Target, the ribonuclease P protein component from Eggerthellaceae (possibly a single domain of it): MRNTIKSSTEISSIFTHGKRYNTSGMTLIVLDAQHGPSGRVAFIAGKKNGNAVWRNAAKRRMRALCADFGGSISGLDIVFLAKRRILQLPYQKLQNEGMKIMRSLRKEEAQRNEQEA

Starting binder, a nanobody numbered sequentially along its chain: EVQLVESGGGLVQTGGSLRLSCTASGSTFSVLYMGWYRQVPGTQYELVAGIFDFADPVYEDSVKGRFTISRDNAKNTLYLQMNSLKPEDTGMYYCAGYFEDGVPASWGQGTQVTVSS

The predicted pose of the binder on its target:
Amino acid sequence: MRNTIKSSTEISSIFTHGKRYNTSGMTLIVLDAQHGPSGRVAFIAGKKNGNAVWRNAAKRRMRALCADFGGSISGLDIVFLAKRRILQLPYQKLQNEGMKIMRSLRKEEAQRNEQEA
Amino acid sequence: EVQLVESGGGLVQTGGSLRLSCTASGSTFSVLYMGWYRQVPGTQYELVAGIFDFADPVYEDSVKGRFTISRDNAKNTLYLQMNSLKPEDTGMYYCAGYFEDGVPASWGQGTQVTVSS
């Protein structure tokens, strides 16, 4: 379904150079990483926001949202970063907010690919 | 708002050591990631080392084994222990932080590190 970002070095690069898209329940941090044709994702829930139960639930929710968005985007690395309130907000709100960002990103990448063809 | 103040730079001979400090004030924000960056004038910022709340620290290849990043959460202070310094380590060193609520920390004014032959 989607490639996962596995390296702490790659995650650090995304935090450093990536563009932030803020929502009520999560932040998307996006980097044009040029790592080949498929995109990659990571799901991060900080230890300071909750225990292992909360962190696992937050990551599961973001994985479900990512699937609703159609998965990764070719040519992009995307970090999904949970905010403390992600489990307290209505799923539909998270879905609607995230979908707007993801659709905009897909449009931008499609236009880039056409110019490179 | 979190403010970052770097200190501990100076002039040192090749092979010498320095310990940089970065103190965060306004610690009402949860810090997810902090990093040390360096810049030689006319170049882009280069990640030196980074530390996460959720993963192992990351180091730029040329500093591995010589530099150690650490954090003292009680003092809201990030450290960079720099051993076996080389002239190539010369530059302005900055710390930066990123928070889960989408608020980037300000970069400080930096601290100069100069390594002489």
């Amino acid at each position: 379904m989607r490639n996962t970002i596995k390296s702490s070095t790659e995650i650090s690069s995304i935090f450093t150079h990536g563009k932030r898209y803020n929502t009520s329940g999560m932040t998307l941090i996006v980097l044009d990483a040029q790592h080949g044709p498929s995109g990659r994702v990571a799901f991060i829930a900080g230890k300071k926001n909750g225990n292992a139960v909360w962190r696992n639930a937050a990551k599961r929710r973001m994985r479900a949202l990512c699937a609703d968005f159609g998965g990764s985007i070719s040519g992009l690395d995307i970090v999904f970063l949970a905010k403390r309130r992600i489990l307290q907000l209505p799923y539909q709100k998270l879905q609607n907010e995230g979908m707007k960002i993801m659709r905009s990103l897909r449009k931008e990448e499609a236009q880039r690919n056409e110019q490179e063809a | 708002e979190v403010q970052l103040v770097e200190s501990g730079g100076g002039l040192v001979q090749t092979g010498g050591s320095l310990r940089l400090s970065c103190t965060a004030s306004g610690s009402t924000f949860s810090v997810l990631y902090m990093g040390w960056y360096r810049q030689v004038p006319g170049t882009q910022y280069e990640l030196v080392a980074g530390i996460f709340d959720f993963a192992d620290p990351v180091y730029e290849d040329s500093v591995k084994g010589r530099f150690t990043i650490s954090r003292d959460n009680a003092k809201n202070t990030l450290y960079l222990q720099m051993n076996s310094l080389k002239p190539e380590d010369t530059g302005m060193y900055y710390c930066a932080g990123y928070f889960e609520d989408g608020v980037p920390a300000s970069w400080g004014q930096g601290t100069q590190v100069t390594v002489s032959s």

The site spans the target's helical stretch from S8 to H17, strand residues including R20, T27, I29, I44 and L81, and a basic patch with K47, K48, K83 and R84. The nanobody approaches it with all three CDRs and framework residue Y37. Every structure and binding effect here is computed, not measured.

## Trial 1: F52→I/F54→W

The F52→I/F54→W variant shows reduced predicted binding. In the starting binder's CDR2, F52 lies against target S8, I11, S12 and F15, and F54 against I11, F15 and I44. The variant cannot be placed reliably, and either reshaped side chain could be responsible.

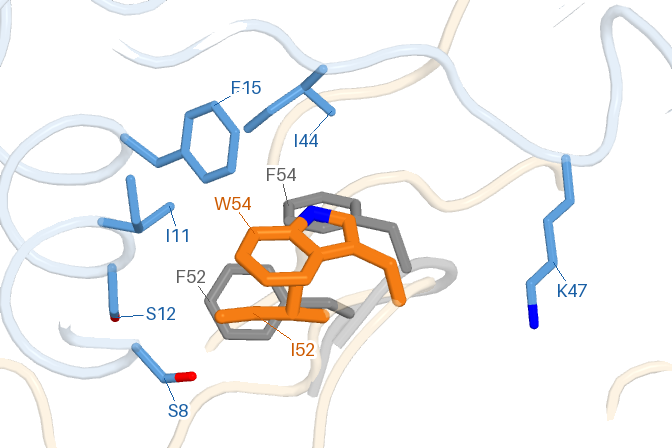
F52→I/F54→W near target I11, F15 and I44, with old side chains gray, new ones orange and target residues blue. Each close-up shows one of several predicted models, with close polar atoms joined by dashes; only those that persist from model to model count as bonds in the text.

## Trial 2: Y33→G/F99→P

For Y33→G/F99→P, the predicted binding outlook is negative. Glycine removes the CDR1 ring covering target S12 and F15. F99 has no consistent target contact, but proline could distort CDR3. No dependable pose emerges to distinguish these explanations.

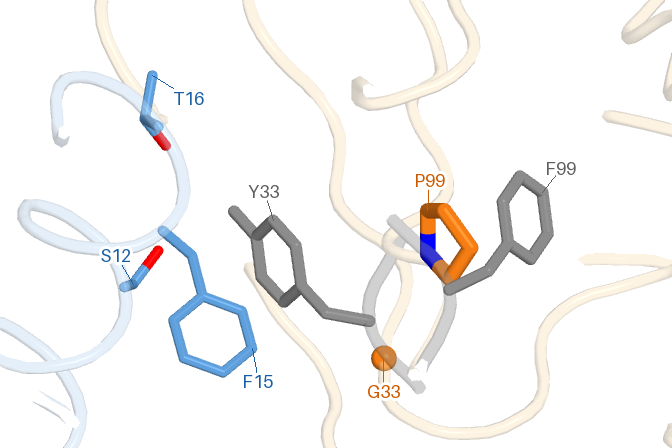
Y33→G/F99→P near target S12, F15 and T16.

## Trial 3: D53→S/D101→Q

Introducing D53→S/D101→Q lowers predicted affinity. Binder D53 rests on target G46 and hydrogen-bonds to the K47 backbone, while D101 in CDR3 only grazes N22 and K83. The new pose is uncertain, but removing acids beside a basic surface plausibly costs attraction.

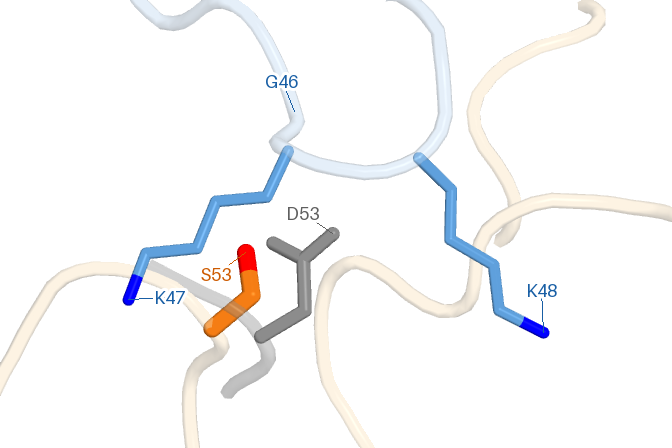
D53→S beside target G46, K47 and K48.

## Trial 4: D53→L/F54→D

The D53→L/F54→D variant is predicted to bind less well. Leucine's side chain cannot hydrogen-bond to the target's K47 backbone, and aspartate would bring charge to nonpolar I11, F15 and I44. Both look mismatched, although the placement is too doubtful to confirm it.

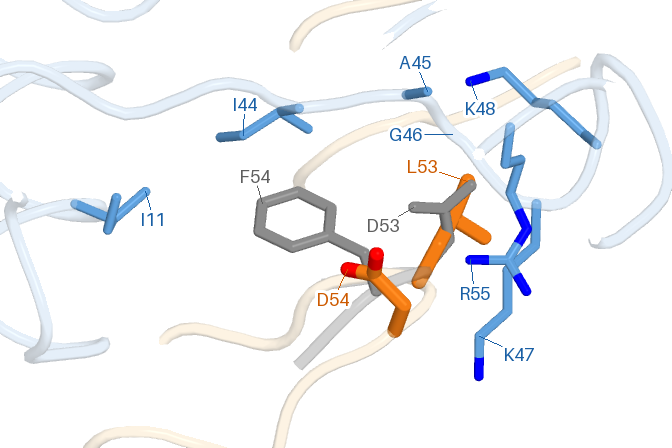
D53→L/F54→D laid onto the earlier pose, near target I11, I44 and K47.

## Trial 5: Y98→H/D101→N

With Y98→H/D101→N in CDR3, the computed outlook is unfavorable. Y98 leans on target F15 and R20. Histidine offers a smaller, polar ring, while asparagine removes a charge near K83. Without a trustworthy pose, their effects remain entangled.

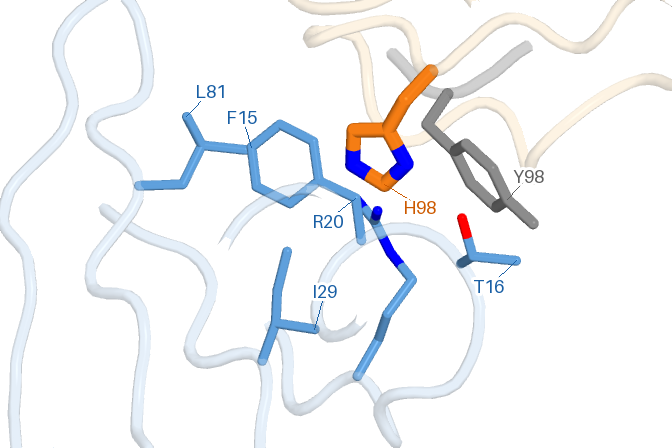
Y98→H near target F15, R20 and I29.

## Trial 6: F52→Y

F52→Y lowers the expected affinity. It only adds a hydroxyl to the ring lying along target S8, I11, S12 and F15, yet the binder no longer docks convincingly. I suspect there is little room for a polar tip.

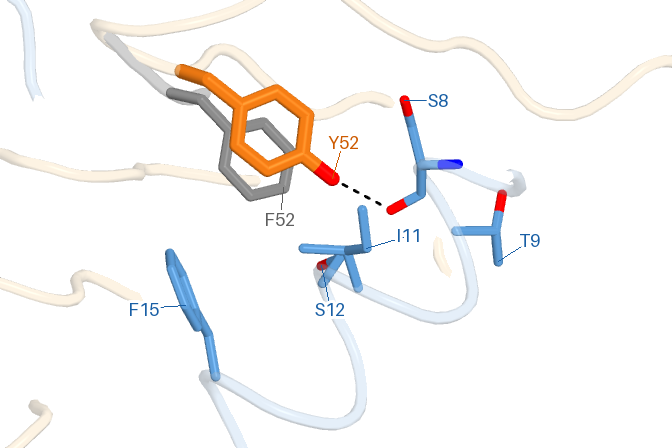
F52→Y beside target S8, I11, S12 and F15.

## Trial 7: F52→I

The F52→I variant shows weaker modelled binding and no settled pose. This isolates one edit from trial 1. Hydrophobicity alone seems insufficient: branched isoleucine probably cannot cover the target helix as a flat ring does.

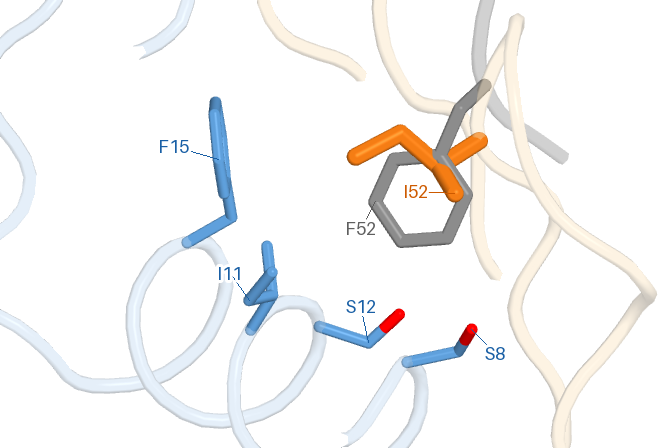
F52→I beside target S8, I11, S12 and F15.

## Trial 8: F54→M

The predicted outlook for F54→M is negative. Methionine stays nonpolar but replaces the rigid ring against target I11, F15 and I44 with a flexible chain. Its placement is unreliable, so a need for that ring shape is an inference.

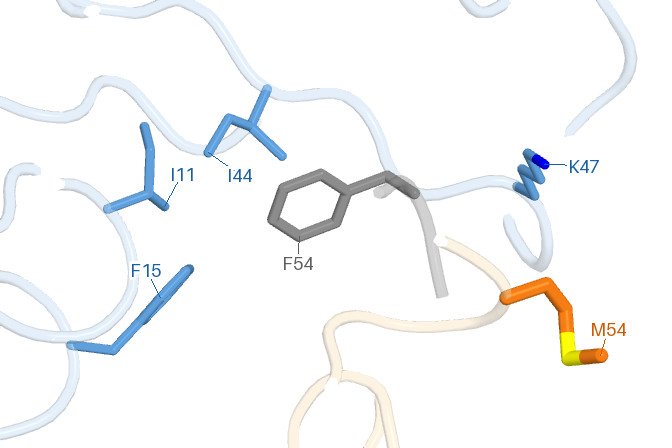
F54→M laid onto the earlier pose, near target I11, F15 and I44.

## Trial 9: D53→Q

Introducing D53→Q reduces predicted affinity and leaves the pose unresolved. Glutamine can hydrogen-bond, but it is longer and uncharged. The short acid may suit the target's G46–K47 backbone better. The starting design is still the current lead.

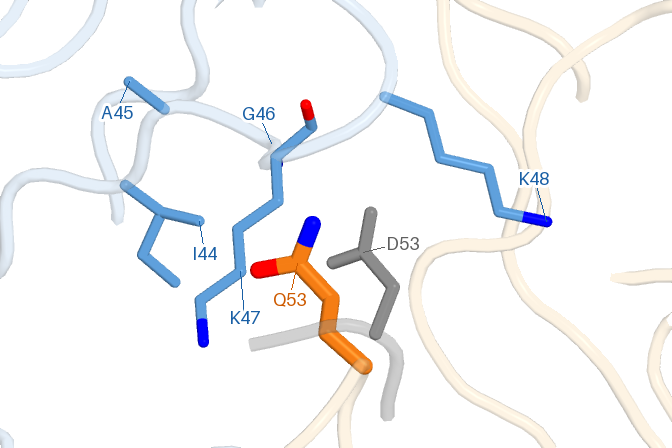
D53→Q beside target G46, K47 and K48.

## Trial 10: Y98→L

The Y98→L variant shows greatly improved predicted binding and becomes the current lead. Leucine keeps the contact with target F15 but gives up R20. Binder P104 now meets R20, and the D101 backbone hydrogen-bonds to target T27. The smaller nonpolar side chain may let CDR3 settle against the strands.

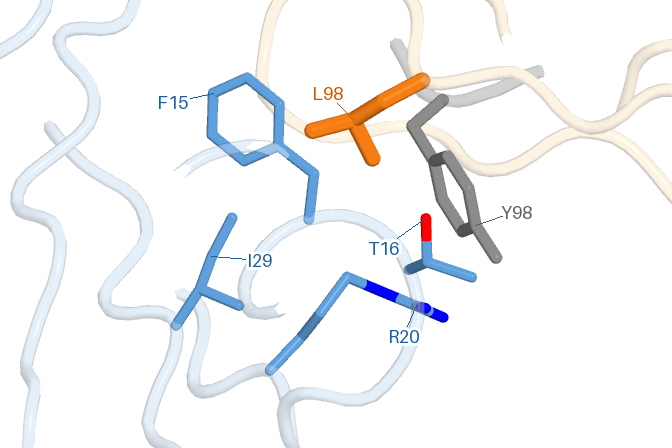
Y98→L near target F15, R20 and I29.

## Trial 11: F52→I

For F52→I on the L98 background, the computed outlook is strongly negative. The phenylalanine here covers target S8, S12 and F15, and isoleucine again yields no credible complex. The altered CDR3 apparently cannot compensate for losing this ring.

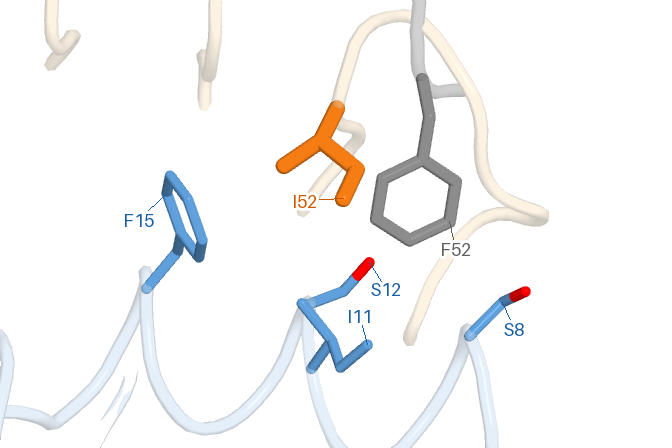
F52→I near target S8, S12 and F15.

## Trial 12: D101→S

D101→S sharply lowers predicted affinity. In the current lead, D101 sits against target K83 and bonds to T27 through its backbone. Serine could in principle keep that bond, so lost charge or altered loop shape seems the likelier cause, though the pose is uncertain.

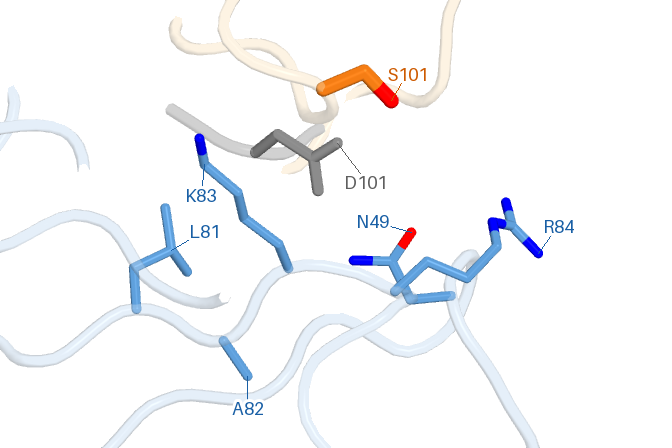
D101→S laid onto the earlier pose, near target K83 and R84.

## Trial 13: L98→F/G102→Q

The L98→F/G102→Q variant is predicted to bind much more weakly. F98 reaches beyond target F15 to R20, I29 and L81. Position 102, previously just brushing the target, gains a backbone hydrogen bond to R20, as does F99. However, binder S30, L32 and D53 lose their packing against K48, F15 and K47, respectively. A bulkier CDR3 may lever the other loops away, but neither edit is isolated.

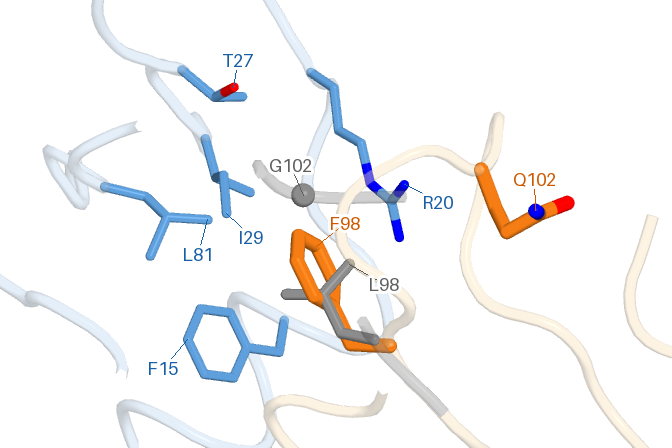
L98→F/G102→Q near target F15, R20, I29 and L81.

## Trial 14: P104→W

The predicted outlook for P104→W is positive, making it the current lead. This CDR3 proline touches only target R20, whereas tryptophan spreads across F15, T16 and R20. The added coverage seems to outweigh losing binder L32's contact with F15 and the D101 backbone bond to T27.

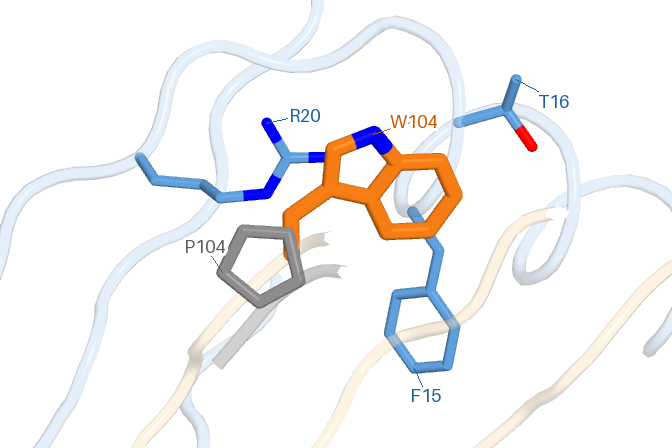
P104→W beside target F15, T16 and R20.

## Trial 15: L98→K

Introducing L98→K greatly reduces expected affinity, with no well-defined pose. Leucine rests on target F15. Lysine would put a positive charge by that nonpolar ring and near R20, probably a poor fit on both counts.

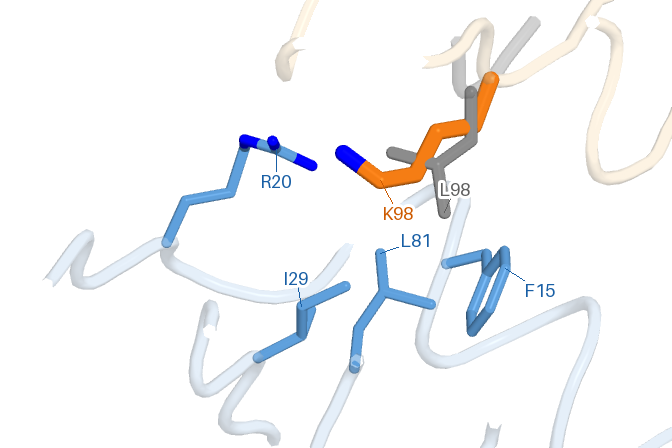
L98→K near target F15, R20, I29 and L81.

## Trial 16: F52→N/F54→I

The F52→N/F54→I variant shows far weaker predicted binding and cannot be positioned with confidence. Both CDR2 rings over target I11 and F15 disappear, one for a small amide and one for a branched chain. The result fits the earlier preference for phenylalanine without separating the edits.

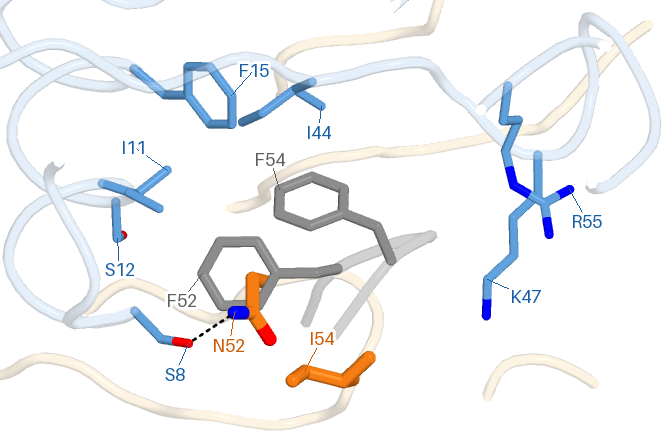
F52→N/F54→I near target I11, F15 and I44.

## Trial 17: F29→Y/W104→R

For F29→Y/W104→R, the computed outlook is favorable, and it becomes the current lead. Position 29 in CDR1 makes no lasting target contact with either residue. Where tryptophan offered packing, R104 hydrogen-bonds to the backbone of target F15, T16 and G18. Carbonyls at a helix end suit arginine, perhaps offsetting the like charge of R20, which it also lies against.

Binder L32 regains F15, D101 regains its backbone bond to T27, and the G102 backbone bonds to R20, while Y33 loses a hydrogen bond to S12. The contacts point toward R104, but the edits are not tested separately.

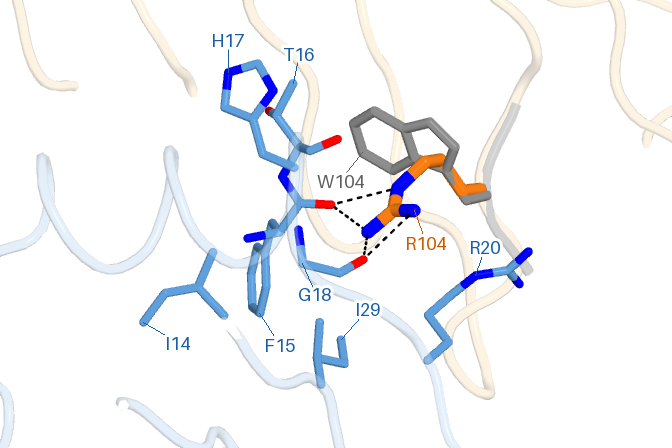
W104→R near target F15, T16, G18 and R20.

## Trial 18: V103→T

V103→T lowers predicted affinity. Both side chains merely skim target R20, so the local contact does not explain it. Binder E100 gains contact with G46 and K48, but D101 loses T27 and K83, and framework W107 loses T16. This suggests a shift of CDR3, and the edit is not kept.

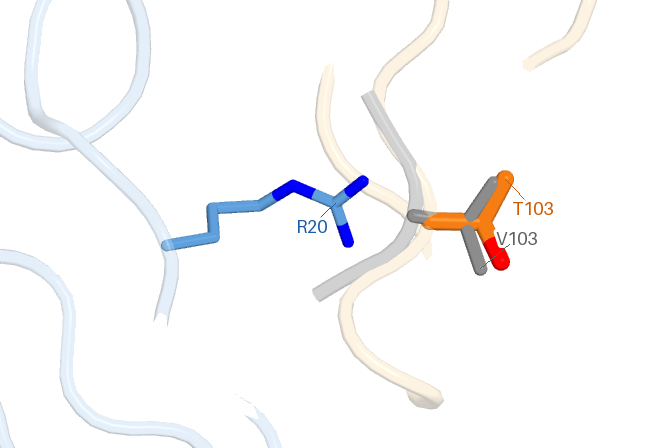
V103→T beside target R20.

## What this target wants

The best design comes from trial 17 and carries F29→Y/Y98→L/P104→R relative to the start. It is predicted to bind far better, with a confidently modelled interface.

Final sequence: EVQLVESGGGLVQTGGSLRLSCTASGSTYSVLYMGWYRQVPGTQYELVAGIFDFADPVYEDSVKGRFTISRDNAKNTLYLQMNSLKPEDTGMYYCAGLFEDGVRASWGQGTQVTVSS

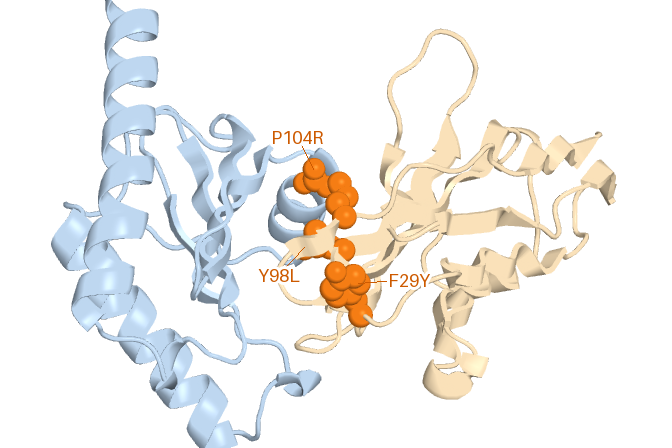
The final complex, with the target pale blue, the binder pale orange and side chains that differ from the start as orange spheres.

The predictions favor surrounding target F15 with nonpolar and aromatic side chains, supplied by binder L32, Y33, F52, F54 and L98. They prefer phenylalanine at 52 and 54, and compact leucine at 98 over tyrosine or lysine. Around this core, they favor aspartate at 53 by the target's K47 backbone and at 101 by K83, with valine at 103. Position 104 benefits from reaching the helix end, by tryptophan packing or, best as tested alongside Y29, by arginine hydrogen bonds. Framework Y37 and W107 hold target T16, and the CDR3 backbone bonds to R20 and T27.

The modelled results argue against reshaping the CDR2 rings, neutralizing those aspartates, placing positive charge at 98, or gaining CDR3 contacts at the expense of the other loops.